Q: A tyrosine sits on a strand of the target, a cupin domain protein from Leptotrichia wadei, close to exposed isoleucines. The binder is a nanobody, numbered sequentially along its chain.

Target: MKKIAKHNHENEEIIFTVLKGKMEIFLNETEKHILVPRDILYFDGVNFINGFALEDSEVSVTLIKNKRIKKGCIL

Starting binder: QVQLQESGGGLVQPGGSLRLSCAASGSIGSIEYMGWYRQAPGKQREPVAISASSGSTDYAEPVKGRFTISRDNAQNKVYLQMNSLKPEDTAVYYCWLLPRGARPSSWGQGTQVTVSS

The predicted pose of the binder on its target:
């Protein structure tokens, strides 16, 4: 099972989306979200994120700083 | 809940133009960001354009100067004007609208753009 280690992105906003599979995502270790394809979780980067793949999964992350796209990636 | 429907894709020659539309329906609250992503076959999905509620816009480097994002708040639509199209722009294009606050949302189903001779 692939996992996302706890981390954050201060001064940025995050667009987290699932492209394939199923993800269990925690914000600040207590706010749980189960995400499936086409779900988007948008949140402020002061929140810590961690999570687990509940099956083989592909995710896309976009970081926004000062209303500008900073980067996007697939994990 | 908001439902998104992309349209306006098609087959065009290099150098051509297309205007993509995204119609939002359902319970539309305050929108913090509107945007477009694209995914070409065998490639990672990548951001294309973003429009913030402040009026600020930004674009991925490969499309700067060629693509323009805009919105029509009266009709709950967002657009992507795509000029000087290149074969590299061939992809499925997805729109998204993000409400203010940390709230779940979803993508549209996408519209295919093919740039070929």
């Amino acid at each position: 099972m692939k996992k996302i280690a706890k981390h954050n992105h201060e001064n940025e906003e995050i667009i987290f989306t699932v492209l394939k599979g199923k993800m269990e995502i925690f914000l600040n270790e207590t706010e749980k979200h189960i995400l499936v394809p086409r779900d988007i979780l948008y949140f402020d980067g002061v929140n810590f994120i961690n999570g687990f793949a509940l099956e083989d999964s592909e995710v896309s992350v976009t970081l926004i700083k000062n209303k500008r796209i900073k980067k996007g990636c697939i994990l | 809940q908001v439902q998104l429907q992309e349209s306006g894709g098609g087959l065009v020659q290099p150098g051509g133009s297309l205007r993509l539309s995204c119609a939002a329906s359902g319970s539309i609250g305050s929108i913090e960001y509107m945007g477009w992503y694209r995914q070409a076959p065998g490639k990672q999905r990548e951001p294309v354009a973003i429009s913030a509620s402040s009026g600020s816009t930004d674009y991925a480097e490969p499309v700067k100067g060629r693509f323009t994002i805009s919105r029509d708040n009266a009709q709950n639509k967002v657009y992507l004007q795509m000029n000087s199209l290149k074969p590299e722009d061939t992809a499925v294009y997805y729109c998204w609208l993000l409400p203010r606050g940390a709230r779940p949302s979803s993508w549209g189903q996408g519209t295919q753009v093919t740039v070929s001779s």

How do they meet?

A: The binder's CDR1 and CDR3 loops reach that tyrosine, Tyr42, while CDR2 and the framework cover neighboring surface. All structures and binding effects here are computed estimates, not measurements.

Q: The starting design is the incumbent. Does mutating its glycine 101 to asparagine and alanine 102 to serine undermine it?

A: Yes, predicted binding weakens. In CDR3, Gly101 grazes the target's Tyr42 and Ala102 rests against its Phe43. The variant has no reliable pose, and neither mutation can be singled out.

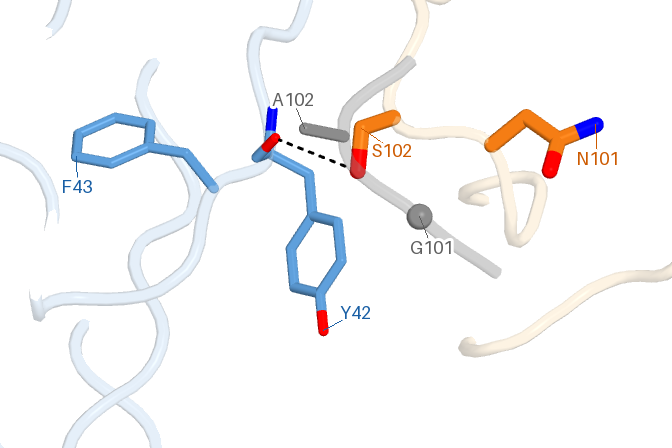
Glycine 101 to asparagine and alanine 102 to serine near target Tyr42 and Phe43, with old side chains gray, new ones orange and target residues blue. The close-ups each come from a single predicted structure, whose polar contacts are dashed; the description keeps to bonds found in a majority of the models.

Q: What happens to affinity with glutamate 32 to tyrosine and tyrosine 33 to valine?

A: Predicted affinity falls. In CDR1, Glu32 forms a salt bridge with the target's Lys67, while Tyr33 hydrogen-bonds to its Glu13 and lies against Tyr42, Ile64 and Lys67. The new contacts are uncertain, but losing the charge or the ring could matter.

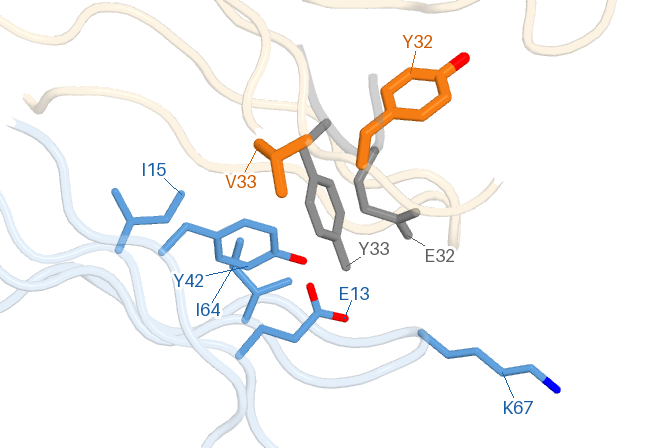
Glutamate 32 to tyrosine and tyrosine 33 to valine near target Glu13, Tyr42 and Lys67.

Q: What do isoleucine 50 to tryptophan and leucine 98 to methionine do?

A: They lower predicted affinity. Ile50 in CDR2 meets the target's Ile64 and Ile69, and Leu98 in CDR3 meets its Ile15, Ile40 and Tyr42. Both replacements are hydrophobic, so shape may be the problem, though no dependable pose shows it.

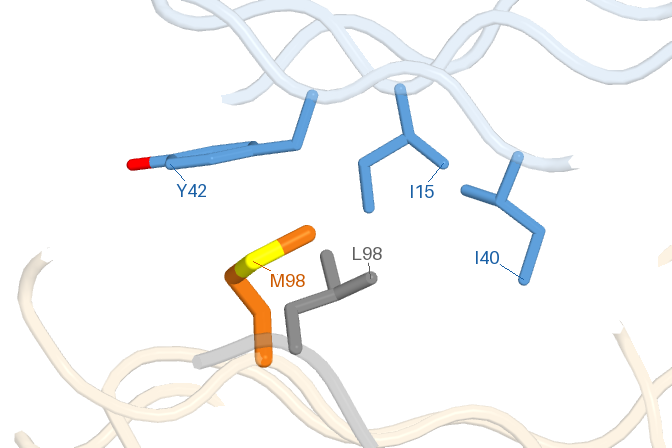
Leucine 98 to methionine near target Ile15, Ile40 and Tyr42.

Q: Should glutamate 32 to aspartate go into affinity maturation?

A: Not on this showing, as it seems to undermine modelled binding. The pose becomes uncertain. Aspartate keeps the charge but may be too short to reach the target's Lys67.

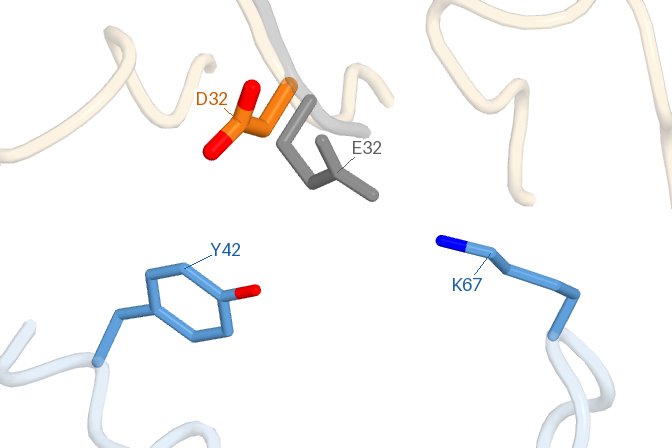
Glutamate 32 to aspartate near target Tyr42 and Lys67.

Q: True or false: the tyrosine 33 to leucine variant binds less tightly than the incumbent.

A: True, as predicted, and no clear pose emerges. Leucine offers neither a flat ring for packing nor a hydroxyl for the target's Glu13.

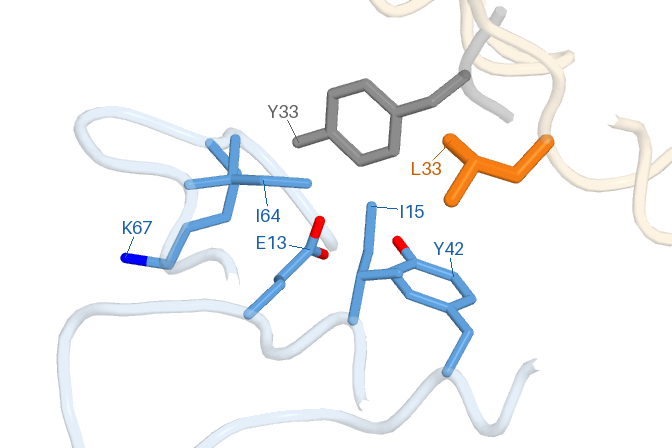
Tyrosine 33 to leucine near target Glu13, Tyr42 and Ile64.

Q: Does tyrosine 33 to phenylalanine undermine the incumbent?

A: Yes, expected binding drops, without a trustworthy pose. Only the hydroxyl is removed, which suggests the hydrogen bond to the target's Glu13 matters.

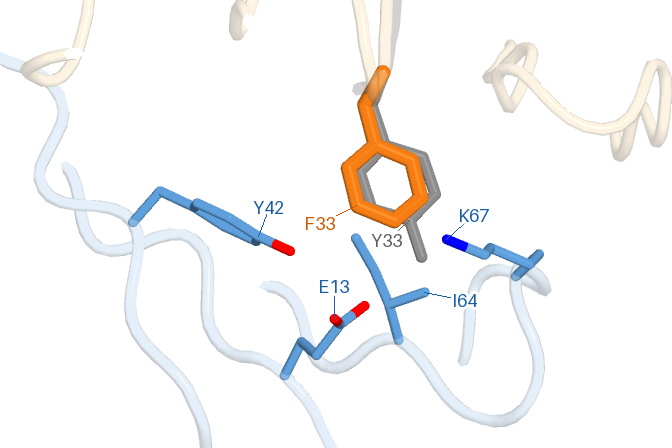
Tyrosine 33 to phenylalanine near target Glu13, Tyr42 and Ile64.

Q: What happens with tyrosine 33 to glutamine?

A: Computed affinity falls, and the placement is unresolved. Glutamine can donate hydrogen bonds but lacks the ring, so this spot apparently wants tyrosine's shape and hydroxyl together.

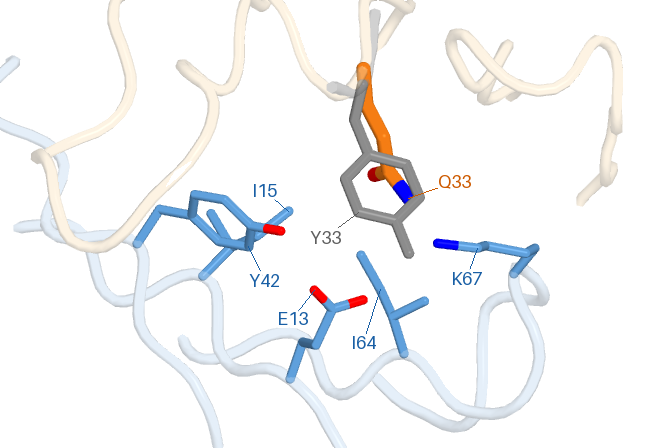
Tyrosine 33 to glutamine, overlaid on the earlier pose, near target Glu13 and Tyr42.

Q: What do alanine 52 to tryptophan, leucine 98 to isoleucine and glycine 101 to phenylalanine do?

A: They lower predicted affinity. Ala52 in CDR2 sits against the target's Lys67. Large rings replace two tiny residues while position 98 changes its branching, so crowding is plausible, but there is no firm pose to check.

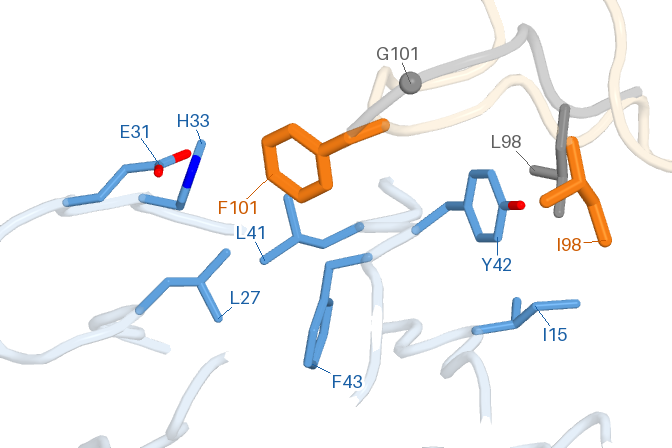
Leucine 98 to isoleucine and glycine 101 to phenylalanine, overlaid on the earlier pose, near target Ile15, Tyr42 and Phe43.

Q: Should glutamate 32 to aspartate, leucine 98 to threonine and proline 99 to phenylalanine go forward together?

A: Yes, they boost predicted binding, and this variant becomes the incumbent. Asp32 gives up the target's Lys67 to hydrogen-bond and pack with its Tyr42. Thr98 keeps Tyr42 but lets go of Ile15 and Ile40, and Phe99, like the proline, only brushes Tyr42. The binder's Ser106 gains a hydrogen bond to the target's Arg38 backbone. Since Asp32 alone does worse, the CDR3 changes presumably contribute.

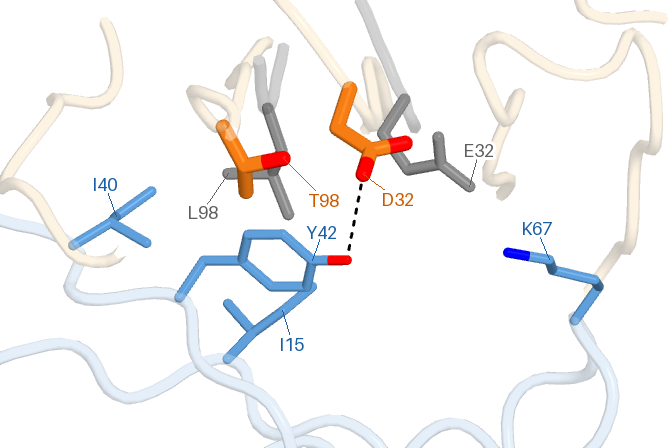
Leucine 98 to threonine and glutamate 32 to aspartate near target Ile15, Tyr42 and Lys67.

Q: True or false: adding alanine 102 to serine makes binding less tight.

A: False, it is modelled as tighter, and the mutation stays. Ala102 now only skims the target, whereas serine's hydroxyl hydrogen-bonds to its Glu31. The binder's Gly108 backbone also bonds to the target's Arg38. The earlier loss with this serine may reflect the accompanying Asn101 or the different loop.

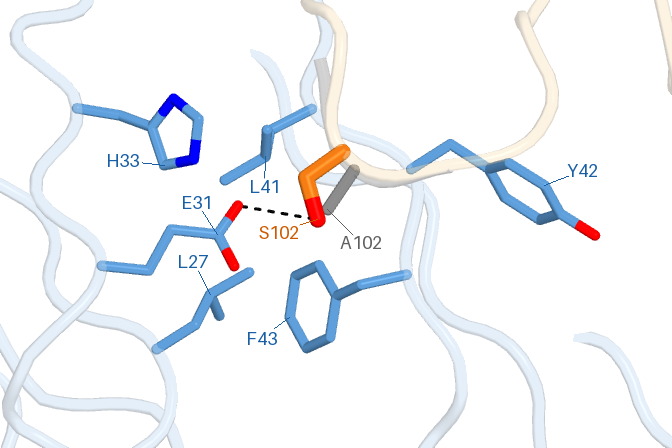
Alanine 102 to serine near target Glu31, His33 and Phe43.

Q: Do serine 102 to leucine, serine 105 to arginine and serine 106 to alanine undermine the incumbent?

A: Yes, predicted binding drops sharply, leaving no credible pose. Leucine cannot keep the hydrogen bond to the target's Glu31. Ser105 pairs backbone to backbone with the target's Ile40, and Ser106 bonds to its Arg38 backbone, so any of these mutations might disturb CDR3.

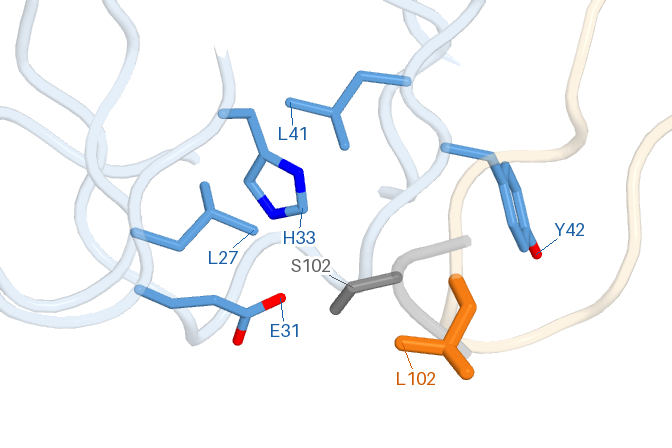
Serine 102 to leucine near target Leu27, Glu31 and His33.

Q: What happens with threonine 98 to glycine and proline 104 to leucine?

A: Predicted affinity falls. Thr98 packs against the target's Ile15 and Tyr42 in the incumbent, but glycine hardly reaches Tyr42. Leu104 keeps the target's His33 and trades Leu35 for Leu41. The binder's Arg103 gains packing, but its Ser102 and Ser106 lose their hydrogen bonds and its Asp58 loses a salt bridge to the target's Arg68. Those losses probably outweigh the gain.

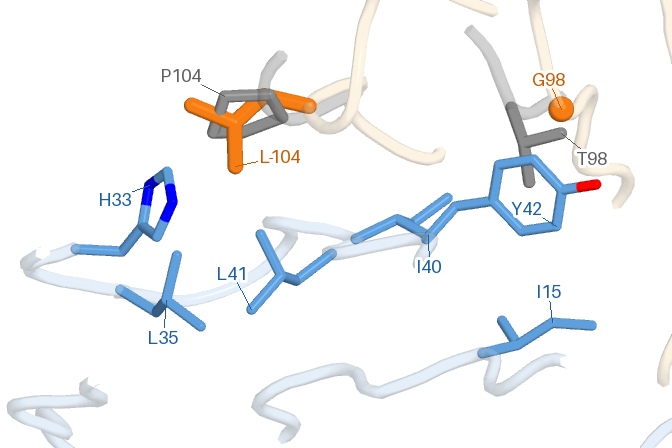
Threonine 98 to glycine and proline 104 to leucine near target Ile15, His33 and Tyr42.

Q: What do tyrosine 33 to lysine, alanine 52 to lysine and tryptophan 96 to methionine do?

A: They greatly lower expected affinity, and no convincing pose remains. The Tyr33 ring goes, as does the Trp96 ring covering the target's Ile15 and Ile40. Both new lysines might also repel the target's Lys67.

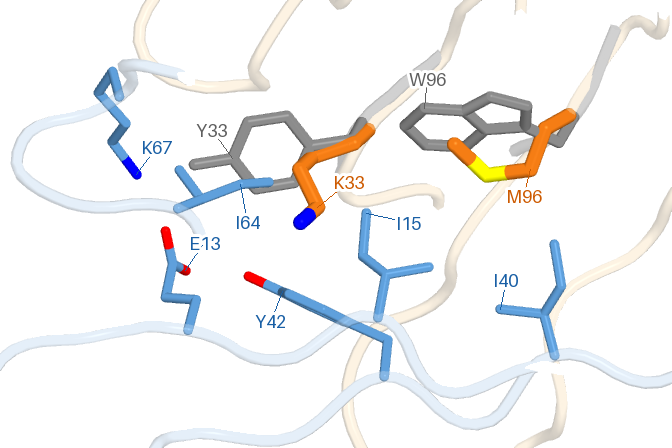
Tyrosine 33 to lysine and tryptophan 96 to methionine, overlaid on the earlier pose, near target Glu13, Ile15 and Ile40.

Q: Should glycine 101 to isoleucine go into maturation?

A: No, it badly undermines predicted binding, and the pose is undefined. Gly101 scarcely meets the target's Tyr42, so contacts don't explain this. The loop may need glycine's flexibility or small size, consistent with the losses involving asparagine and phenylalanine here.

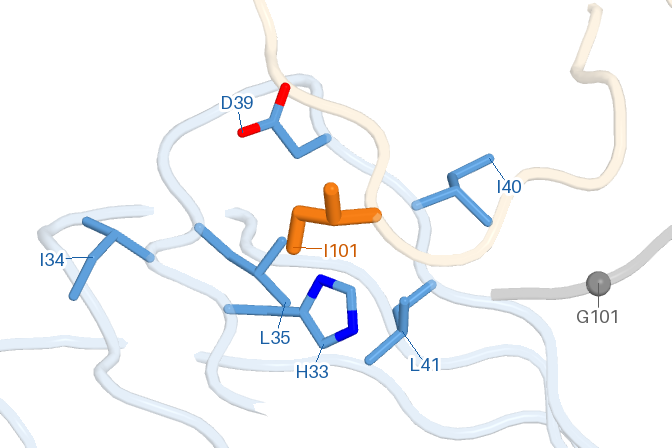
Glycine 101 to isoleucine, overlaid on the earlier pose, near target His33, Leu35 and Ile40.

Q: True or false: serine 54 to aspartate with threonine 57 to alanine loosens binding.

A: False, computed binding tightens, and both are kept. In CDR2, Ser54 has no lasting contact, but Asp54 lies against the target's Lys67, which the binder's Ala52 also packs against as Ser56 lets go. Opposite charges may help, though no salt bridge appears. Ala57 sheds only a faint touch on the target's Arg68.

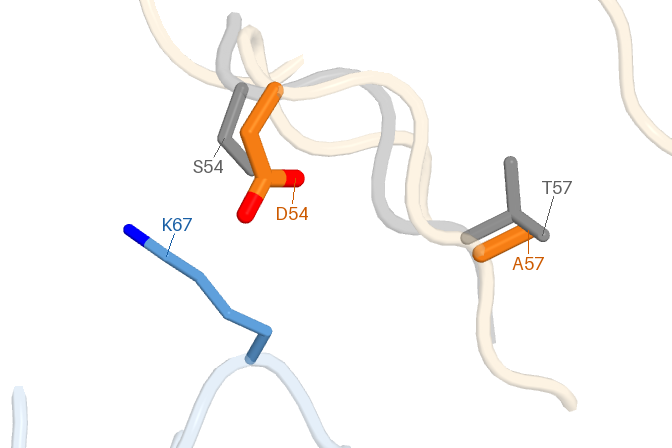
Serine 54 to aspartate and threonine 57 to alanine near target Lys67.

Q: Does proline 104 to isoleucine undermine the incumbent?

A: No, it improves predicted binding and is kept. Proline grazes the target's His33 and Ile40, and isoleucine adds only light touches on Leu35 and Leu41. However, the binder's Arg103 now forms a salt bridge with the target's Glu31 and packs against Leu27 and His33. Removing proline may let the loop resettle, although the binder's Gln44, Ser106 and Gly108 lose contacts. Leu104 also accompanies new Arg103 packing, so Gly98 may explain that variant's loss.

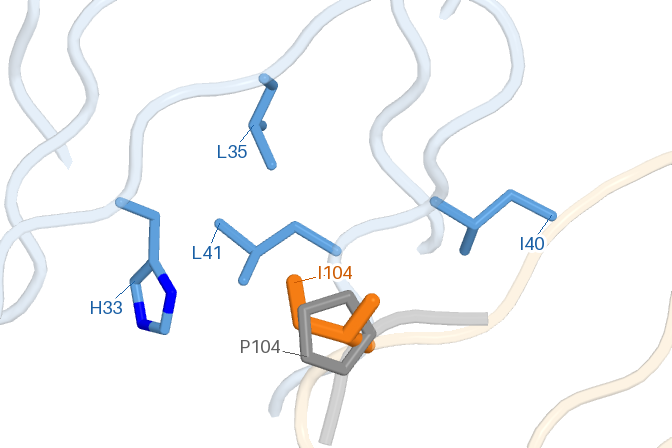
Proline 104 to isoleucine near target His33, Leu35, Ile40 and Leu41.

Q: Which design is best overall?

A: That last variant, with a confidently modelled interface and far better predicted binding than the start. It carries Asp32, Asp54, Ala57, Thr98, Phe99, Ser102 and Ile104.

Final binder: QVQLQESGGGLVQPGGSLRLSCAASGSIGSIDYMGWYRQAPGKQREPVAISASDGSADYAEPVKGRFTISRDNAQNKVYLQMNSLKPEDTAVYYCWLTFRGSRISSWGQGTQVTVSS

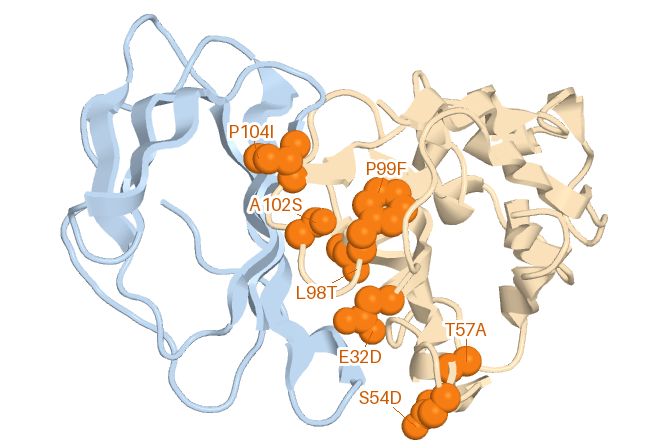
The final complex, with the target pale blue, the binder pale orange and side chains differing from the start as orange spheres.

Q: What does this target want from a binder?

A: The predictions favor tyrosine at binder position 33, reaching the target's Glu13, Tyr42 and Ile64. They favor hydrophobic cover for the target's isoleucines, from Trp96, Ile50 and Trp107, and backbone pairing through Ser105 and Trp107. Asp32 and Thr98 suit the target's Tyr42 when introduced with Phe99, and Asp54, introduced with Ala57, suits its Lys67.

In CDR3, they favor glycine at 101, serine at 102 and isoleucine at 104, with Arg103 engaging the target's Glu31. They argue against replacing Tyr33 or Gly101 and, less certainly because those mutations come in groups, against bulk at 50 or 52 and removing the side chain at 98.